Designing a minibinder against restriction endonuclease subunit R

The binder covers an exposed strand near the N-terminus of restriction endonuclease subunit R from Sphingobacteriaceae, along with a neighbouring, largely nonpolar patch and a proline-rich stretch. Every structure and binding outcome described here is computed, not measured.

Target sequence: MFEPIPLNLPPYLSRITQKLDKLFIFDELRKKDLVLTPEEWVRQHWVHYLHKHKGYPKSLMHIEGGLKLNAVQKRSDLIVFNNNGEKILLAEFKSPTVKITDKAFRQIANYNSIYKIPLLVVSNGIAHFYCRIHFEENRFEFLPELPNYSSVLNL

Starting binder, 80 residues: EIIKEEAKLEKKKFGKILAFISNKTEIPELEKEVEKVLKDGKPRELEVDYYSTKTGRKYDVTLFLRKEDGEVVFTAEILV

A model of the two together, with the target as the first chain:
Amino acid sequence: MFEPIPLNLPPYLSRITQKLDKLFIFDELRKKDLVLTPEEWVRQHWVHYLHKHKGYPKSLMHIEGGLKLNAVQKRSDLIVFNNNGEKILLAEFKSPTVKITDKAFRQIANYNSIYKIPLLVVSNGIAHFYCRIHFEENRFEFLPELPNYSSVLNL
Amino acid sequence: EIIKEEAKLEKKKFGKILAFISNKTEIPELEKEVEKVLKDGKPRELEVDYYSTKTGRKYDVTLFLRKEDGEVVFTAEILV
Repeated sequence: MFEPIPLNLPPYLSRITQKLDKLFIFDELRKKDLVLTPEEWVRQHWVHYLHKHKGYPKSLMHIEGGLKLNAVQKRSDLIVFNNNGEKILLAEFKSPTVKITDKAFRQIANYNSIYKIPLLVVSNGIAHFYCRIHFEENRFEFLPELPNYSSVLNL
Repeated sequence: EIIKEEAKLEKKKFGKILAFISNKTEIPELEKEVEKVLKDGKPRELEVDYYSTKTGRKYDVTLFLRKEDGEVVFTAEILV
């Protein structure tokens, strides 16, 4: 049974509605109710965190419509752009009960080899991994914290 | 009476959201507030105490009740 799991992210005021036999959470990016799942709970907290705490503009955040990686469902993917239309951040979100492994991180890094996005995030809402990609050096640099939007623009 | 039974049925119909926000804590006055909404169609709100099963921490929850198309609709705002 899913409950409002406290995450290792700033709290935000979520809006939950029951329709028929399902729970829905309001998504501010798309202005609509989405089926509430543990992964969606994590994603909505991240959208709030990115916008309110790290300065990423909501108008530059895209879910499902920004990147086609394969035939698999893409609700867990978030892409942030800069004002020049360049992709600057790629995030993958997991349910809080899913452990973040090296395999999961390597999968997002493999997808990114085509798109060359400089900042990668993998999170289950409890554990967060931030990685700056140095493409010319073929090197990953793990970061202790998520950069602010202004800082990412200087990468 | 008939309104009291309707309020119980509405409460039962929305068991998922009530379980989500209350963590098995009984929500006092819920049936009476549902009765009021059914009777006069005016929206109501209730503060609900939710305690995390893992940490025991209390979270602020506001339950909103409104009448739409003859039915009571439940929407929760939760700060977690």

The binder's third strand pairs with the target backbone at Tyr12, Ser14 and Ile16. Its first helix lies across target Ile16, Gln18 and Leu23, and a loop reaches target Glu3. Each variant is compared with its parent, the best design so far.

Y50L+T75D is predicted to bind far worse than the starting design. Binder Tyr50 hydrogen bonds to target Glu3 and rests against Pro4; leucine, shorter and without a hydroxyl, does neither. Binder Asp75 keeps threonine's hydrogen bond to target Thr17. The lost tyrosine contacts are a plausible cause, although neither substitution is tested alone.

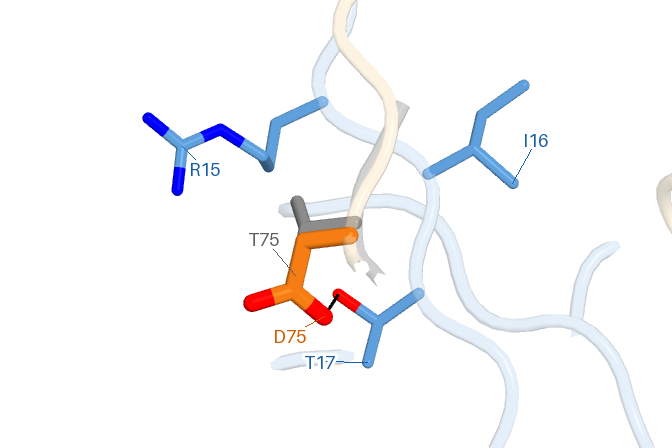
T75D beside target Arg15, Ile16 and Thr17, with the old side chain gray, the new one orange and target residues blue. Throughout, dashed lines are the polar contacts of just the one model drawn; the text counts only contacts that most of the models share.

V73I+L79F is predicted to bind better and becomes the parent. Binder position 73 makes no lasting target contact before or after. Binder Phe79 lies against target Pro11, Tyr12 and Leu13, as leucine did. A broad ring may cover this surface more fully, but the contacts do not reveal which substitution helps.

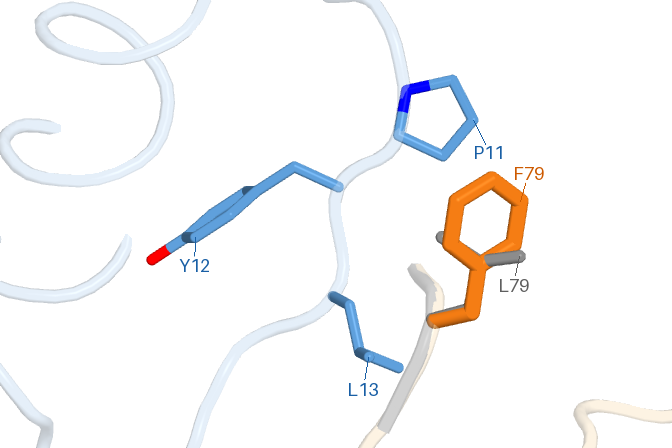
L79F with target Pro11, Tyr12 and Leu13.

With F20L+F79S, predicted binding is worse. Binder Phe20 spans target Phe2, Glu3, Pro4, Ile16, Leu23 and Leu36, whereas leucine reaches only Pro4 and Ile16. Binder Ser79 retains only target Leu13, and the backbone bond from binder Val80 to target Tyr12 disappears. Both smaller side chains probably bury less nonpolar surface.

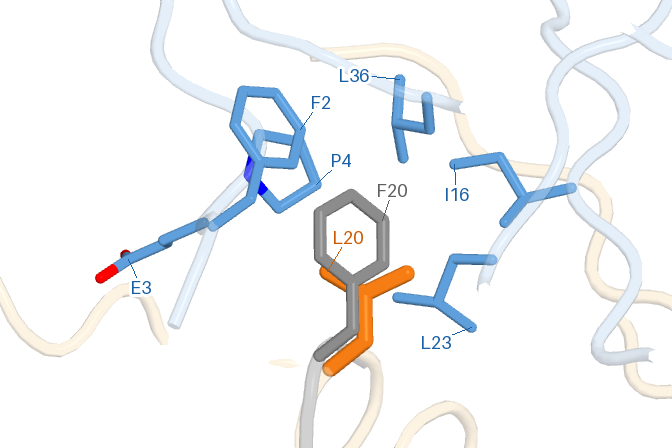
F20L among target Phe2, Glu3, Pro4, Ile16, Leu23 and Leu36.

F14M+K54N leaves predicted binding about the same, so the parent stays. Binder Met14 only grazes target Gln18, against which phenylalanine rested, while binder Asn54 turns a glancing contact with target Glu3 into a hydrogen bond. The effects may cancel, or both may be small.

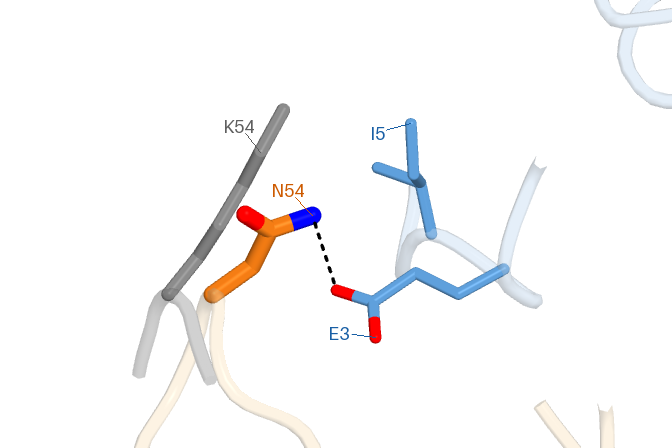
K54N near target Glu3 and Ile5.

F14M+E77Q is predicted to bind far worse. In the parent, binder Phe14 touches target Gln18 and binder Glu77 lies against target Leu13; the variant cannot be placed reliably. Since Met14 is tolerated alongside Asn54, suspicion falls on removing the negative charge at position 77, near target Arg15.

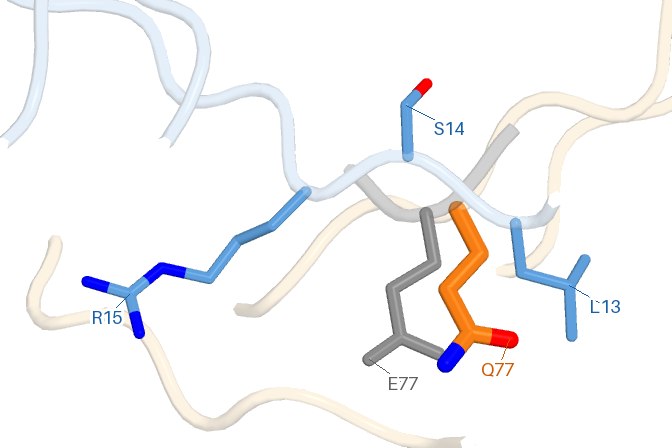
E77Q beside target Leu13, Ser14 and Arg15.

For F14P+V80Y, the prediction is worse binding. Binder Pro14 loses contact with target Gln18 and, lacking a backbone NH, may distort the helix. Binder Tyr80 still touches target Pro4 and Trp41 and hydrogen bonds to the Pro4 backbone, but gives up valine's backbone bonds to target Tyr12 and His45. Its bulk may displace the end of the strand.

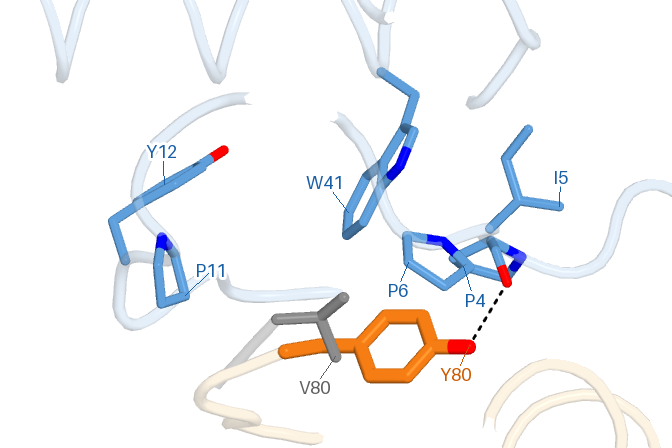
V80Y with target Pro4, Pro6, Tyr12 and Trp41.

K16N+I78K is predicted to bind far worse, and no dependable bound arrangement emerges. The parent's Lys16 reaches the backbone of target Asp21, while its Ile78 sits against target Pro4 and Ile16. Asparagine shortens that reach, and lysine at 78 would bring a charge into nonpolar surroundings. Either could be costly.

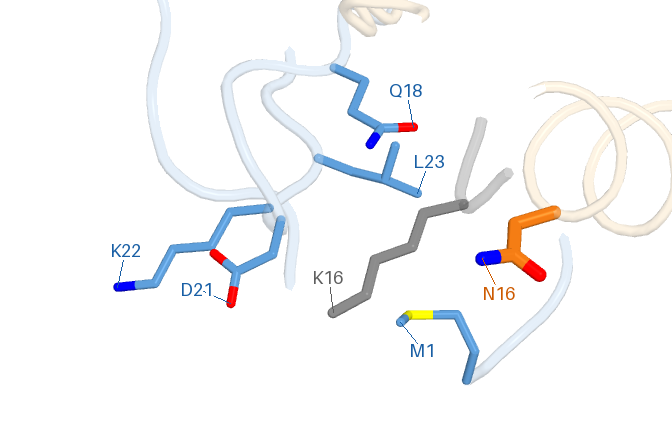
K16N, laid onto the parent's pose, near target Met1, Gln18, Asp21 and Leu23.

Predicted binding is also far worse for F14M+E77G, whose placement is uncertain. Glycine removes the side chain that met target Leu13 and generally destabilizes strands. This again points toward binder position 77, though a contribution from Met14 cannot be excluded.

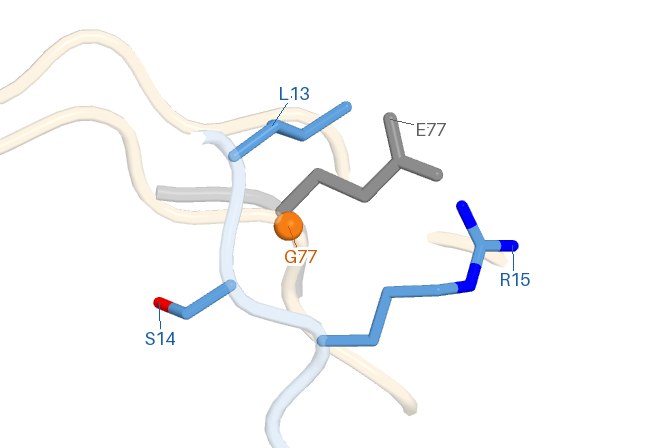
E77G beside target Leu13, Ser14 and Arg15.

The K16R+E77K variant is predicted to bind worse. Binder Arg16 still touches target Asp21 but loses the hydrogen bonds to Gln18 and Asp21 and the packing against Met1 and Leu23, despite keeping lysine's charge. Binder Lys77 retains target Leu13, although its positive charge may be unwelcome near target Arg15.

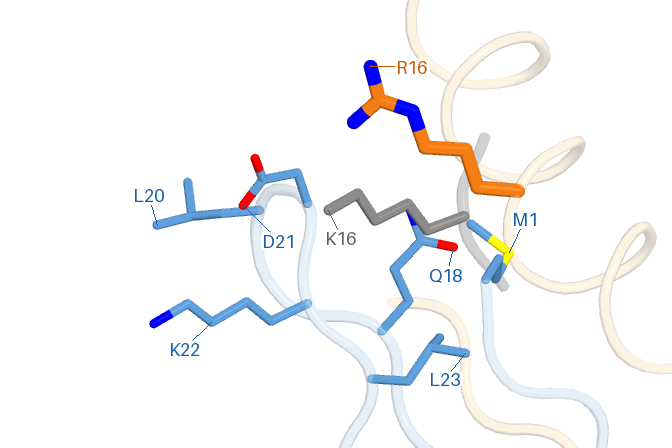
K16R among target Met1, Gln18, Asp21 and Leu23.

A76G+V80P gives far worse predicted binding, with no trustworthy model of the complex. In the parent, binder Ala76 and Val80 pair through their backbones with target Ile16 and Tyr12, respectively. Glycine adds flexibility and proline cannot donate a backbone hydrogen bond, so both could undermine strand pairing.

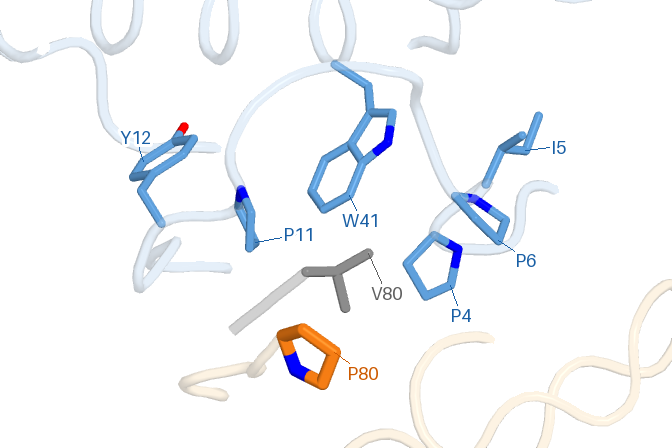
V80P with target Pro4, Pro6, Tyr12 and Trp41.

E77S+I78F is likewise predicted to bind far worse, and its contacts cannot be assigned with confidence. Serine removes the charge and much of the side chain that lay against target Leu13. Phenylalanine may be too bulky where binder Ile78 fits against target Pro4 and Ile16 while pairing with Ser14.

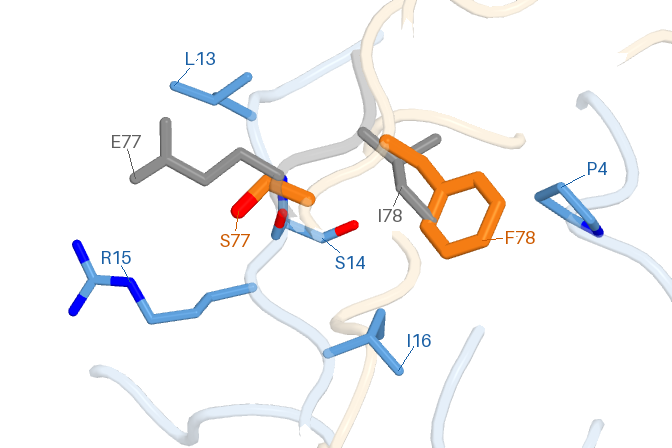
E77S+I78F, laid onto the parent's pose, with target Pro4 and Leu13 through Ile16.

With T75D+F79E, the design is predicted to bind far worse and finds no clear position on the target. The parent's Thr75 touches target Arg15 and hydrogen bonds to Thr17, and its Phe79 covers target Pro11 through Leu13. Glutamate probably suits that nonpolar surface poorly, and aspartate is a weak strand former.

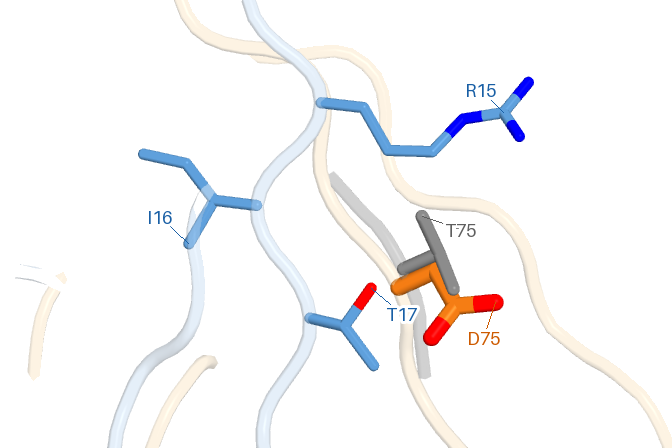
T75D near target Arg15, Ile16 and Thr17.

E6Q+I17L is predicted to bind better, and both substitutions join the parent. Binder position 6 has no persistent target contact in either form. Binder Leu17 keeps isoleucine's packing against target Ile16, Thr17 and Leu23 and its backbone bond to Gln18, but no longer packs against Gln18, which binder Lys16 now does. Target Thr17 hydrogen bonds to the backbone of binder Phe74 instead of to binder Thr75. Leucine's preference for helices may help this region settle, though its effect is not separated from that of E6Q.

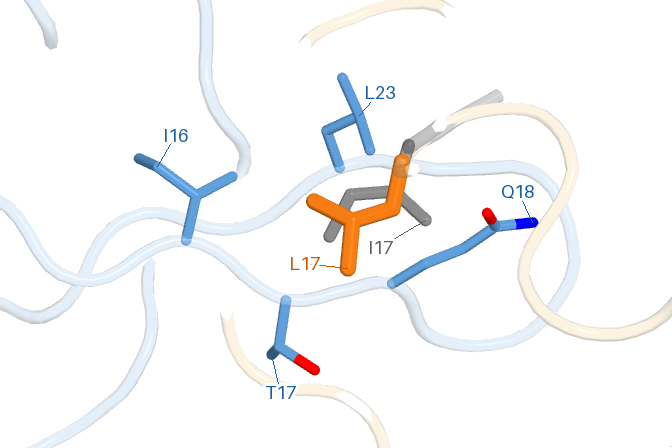
I17L with target Ile16, Thr17, Gln18 and Leu23.

Against this new parent, F20Y+Y50I is predicted to bind worse. Binder Tyr20 keeps target Met1, Phe2 and Glu3 but loses Pro4, Ile16, Leu23 and Leu36, perhaps because its hydroxyl resists burial. Binder Ile50 loses tyrosine's contacts with target Glu3 and Pro4. New hydrogen bonds to Glu3 from binder Ser52 and Tyr59 apparently do not compensate.

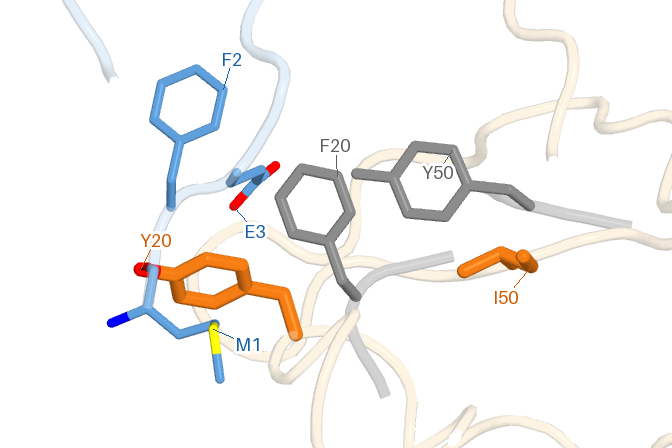
F20Y+Y50I, with the parent laid onto the new pose, near target Met1, Phe2 and Glu3.

Worse binding is predicted for Y50D+Y59M too. Binder Asp50 makes none of tyrosine's contacts, and binder Thr53 also lets go of target Glu3, possibly reflecting repulsion between the acidic side chains. Binder Met59 trades a faint contact with target Pro6 for packing against Pro4.

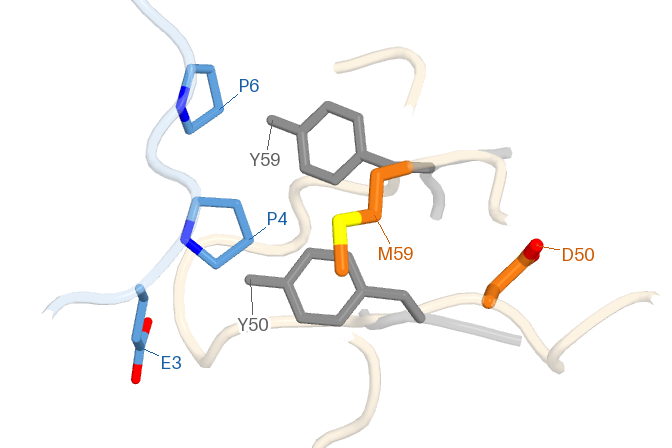
Y50D+Y59M beside target Glu3, Pro4 and Pro6.

L17W+N23Q is predicted to bind worse. Binder Trp17 touches target Gln18 and Leu23 but loses Ile16, Thr17 and the backbone bond to Gln18, suggesting that the ring is too large for leucine's place. Binder Gln23 gives up only a marginal contact with target Glu3.

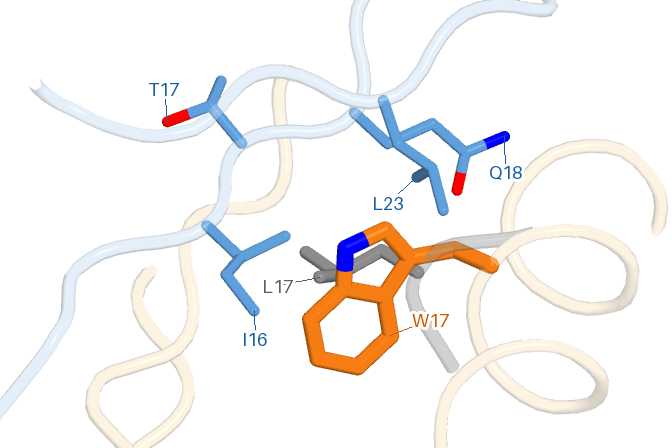
L17W with target Ile16, Thr17, Gln18 and Leu23.

The best design overall carries E6Q+I17L+V73I+L79F. It is predicted to bind far better than the start, with a confidently modelled interface.

Final sequence: EIIKEQAKLEKKKFGKLLAFISNKTEIPELEKEVEKVLKDGKPRELEVDYYSTKTGRKYDVTLFLRKEDGEVIFTAEIFV

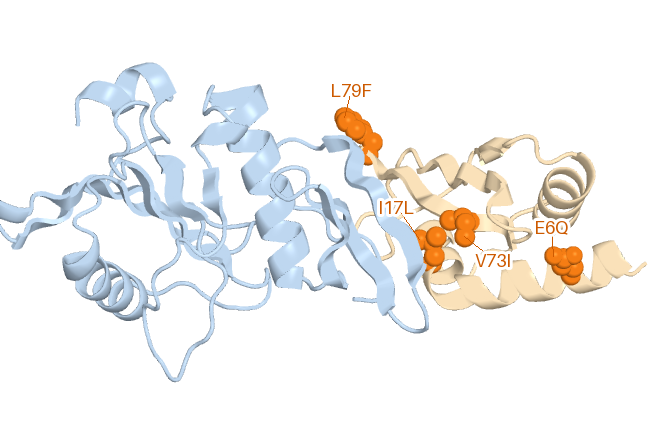
The final complex, with the target pale blue, the binder pale orange and side chains that differ from the start as orange spheres.

For this target, the predictions favor a regular binder strand paired through positions 76, 78 and 80. Its preferred side chains are alanine at 76, branched nonpolar isoleucine and valine at 78 and 80 near target Pro4, glutamate at 77, and phenylalanine at 79 over target Pro11 through Leu13. On the binder helix, they favor Lys16 reaching target Asp21, with Leu17 and Phe20 covering target Ile16 and Leu23. In the loop, binder Tyr50 offers both a ring and a hydroxyl to target Glu3.

Because substitutions come in pairs, the individual cautions remain inferences. The predictions argue against glycine or proline in the pairing strand, charges at binder positions 78 and 79, larger rings at 17, 78 and 80, and replacing the binder's Phe20, Tyr50 or Glu77.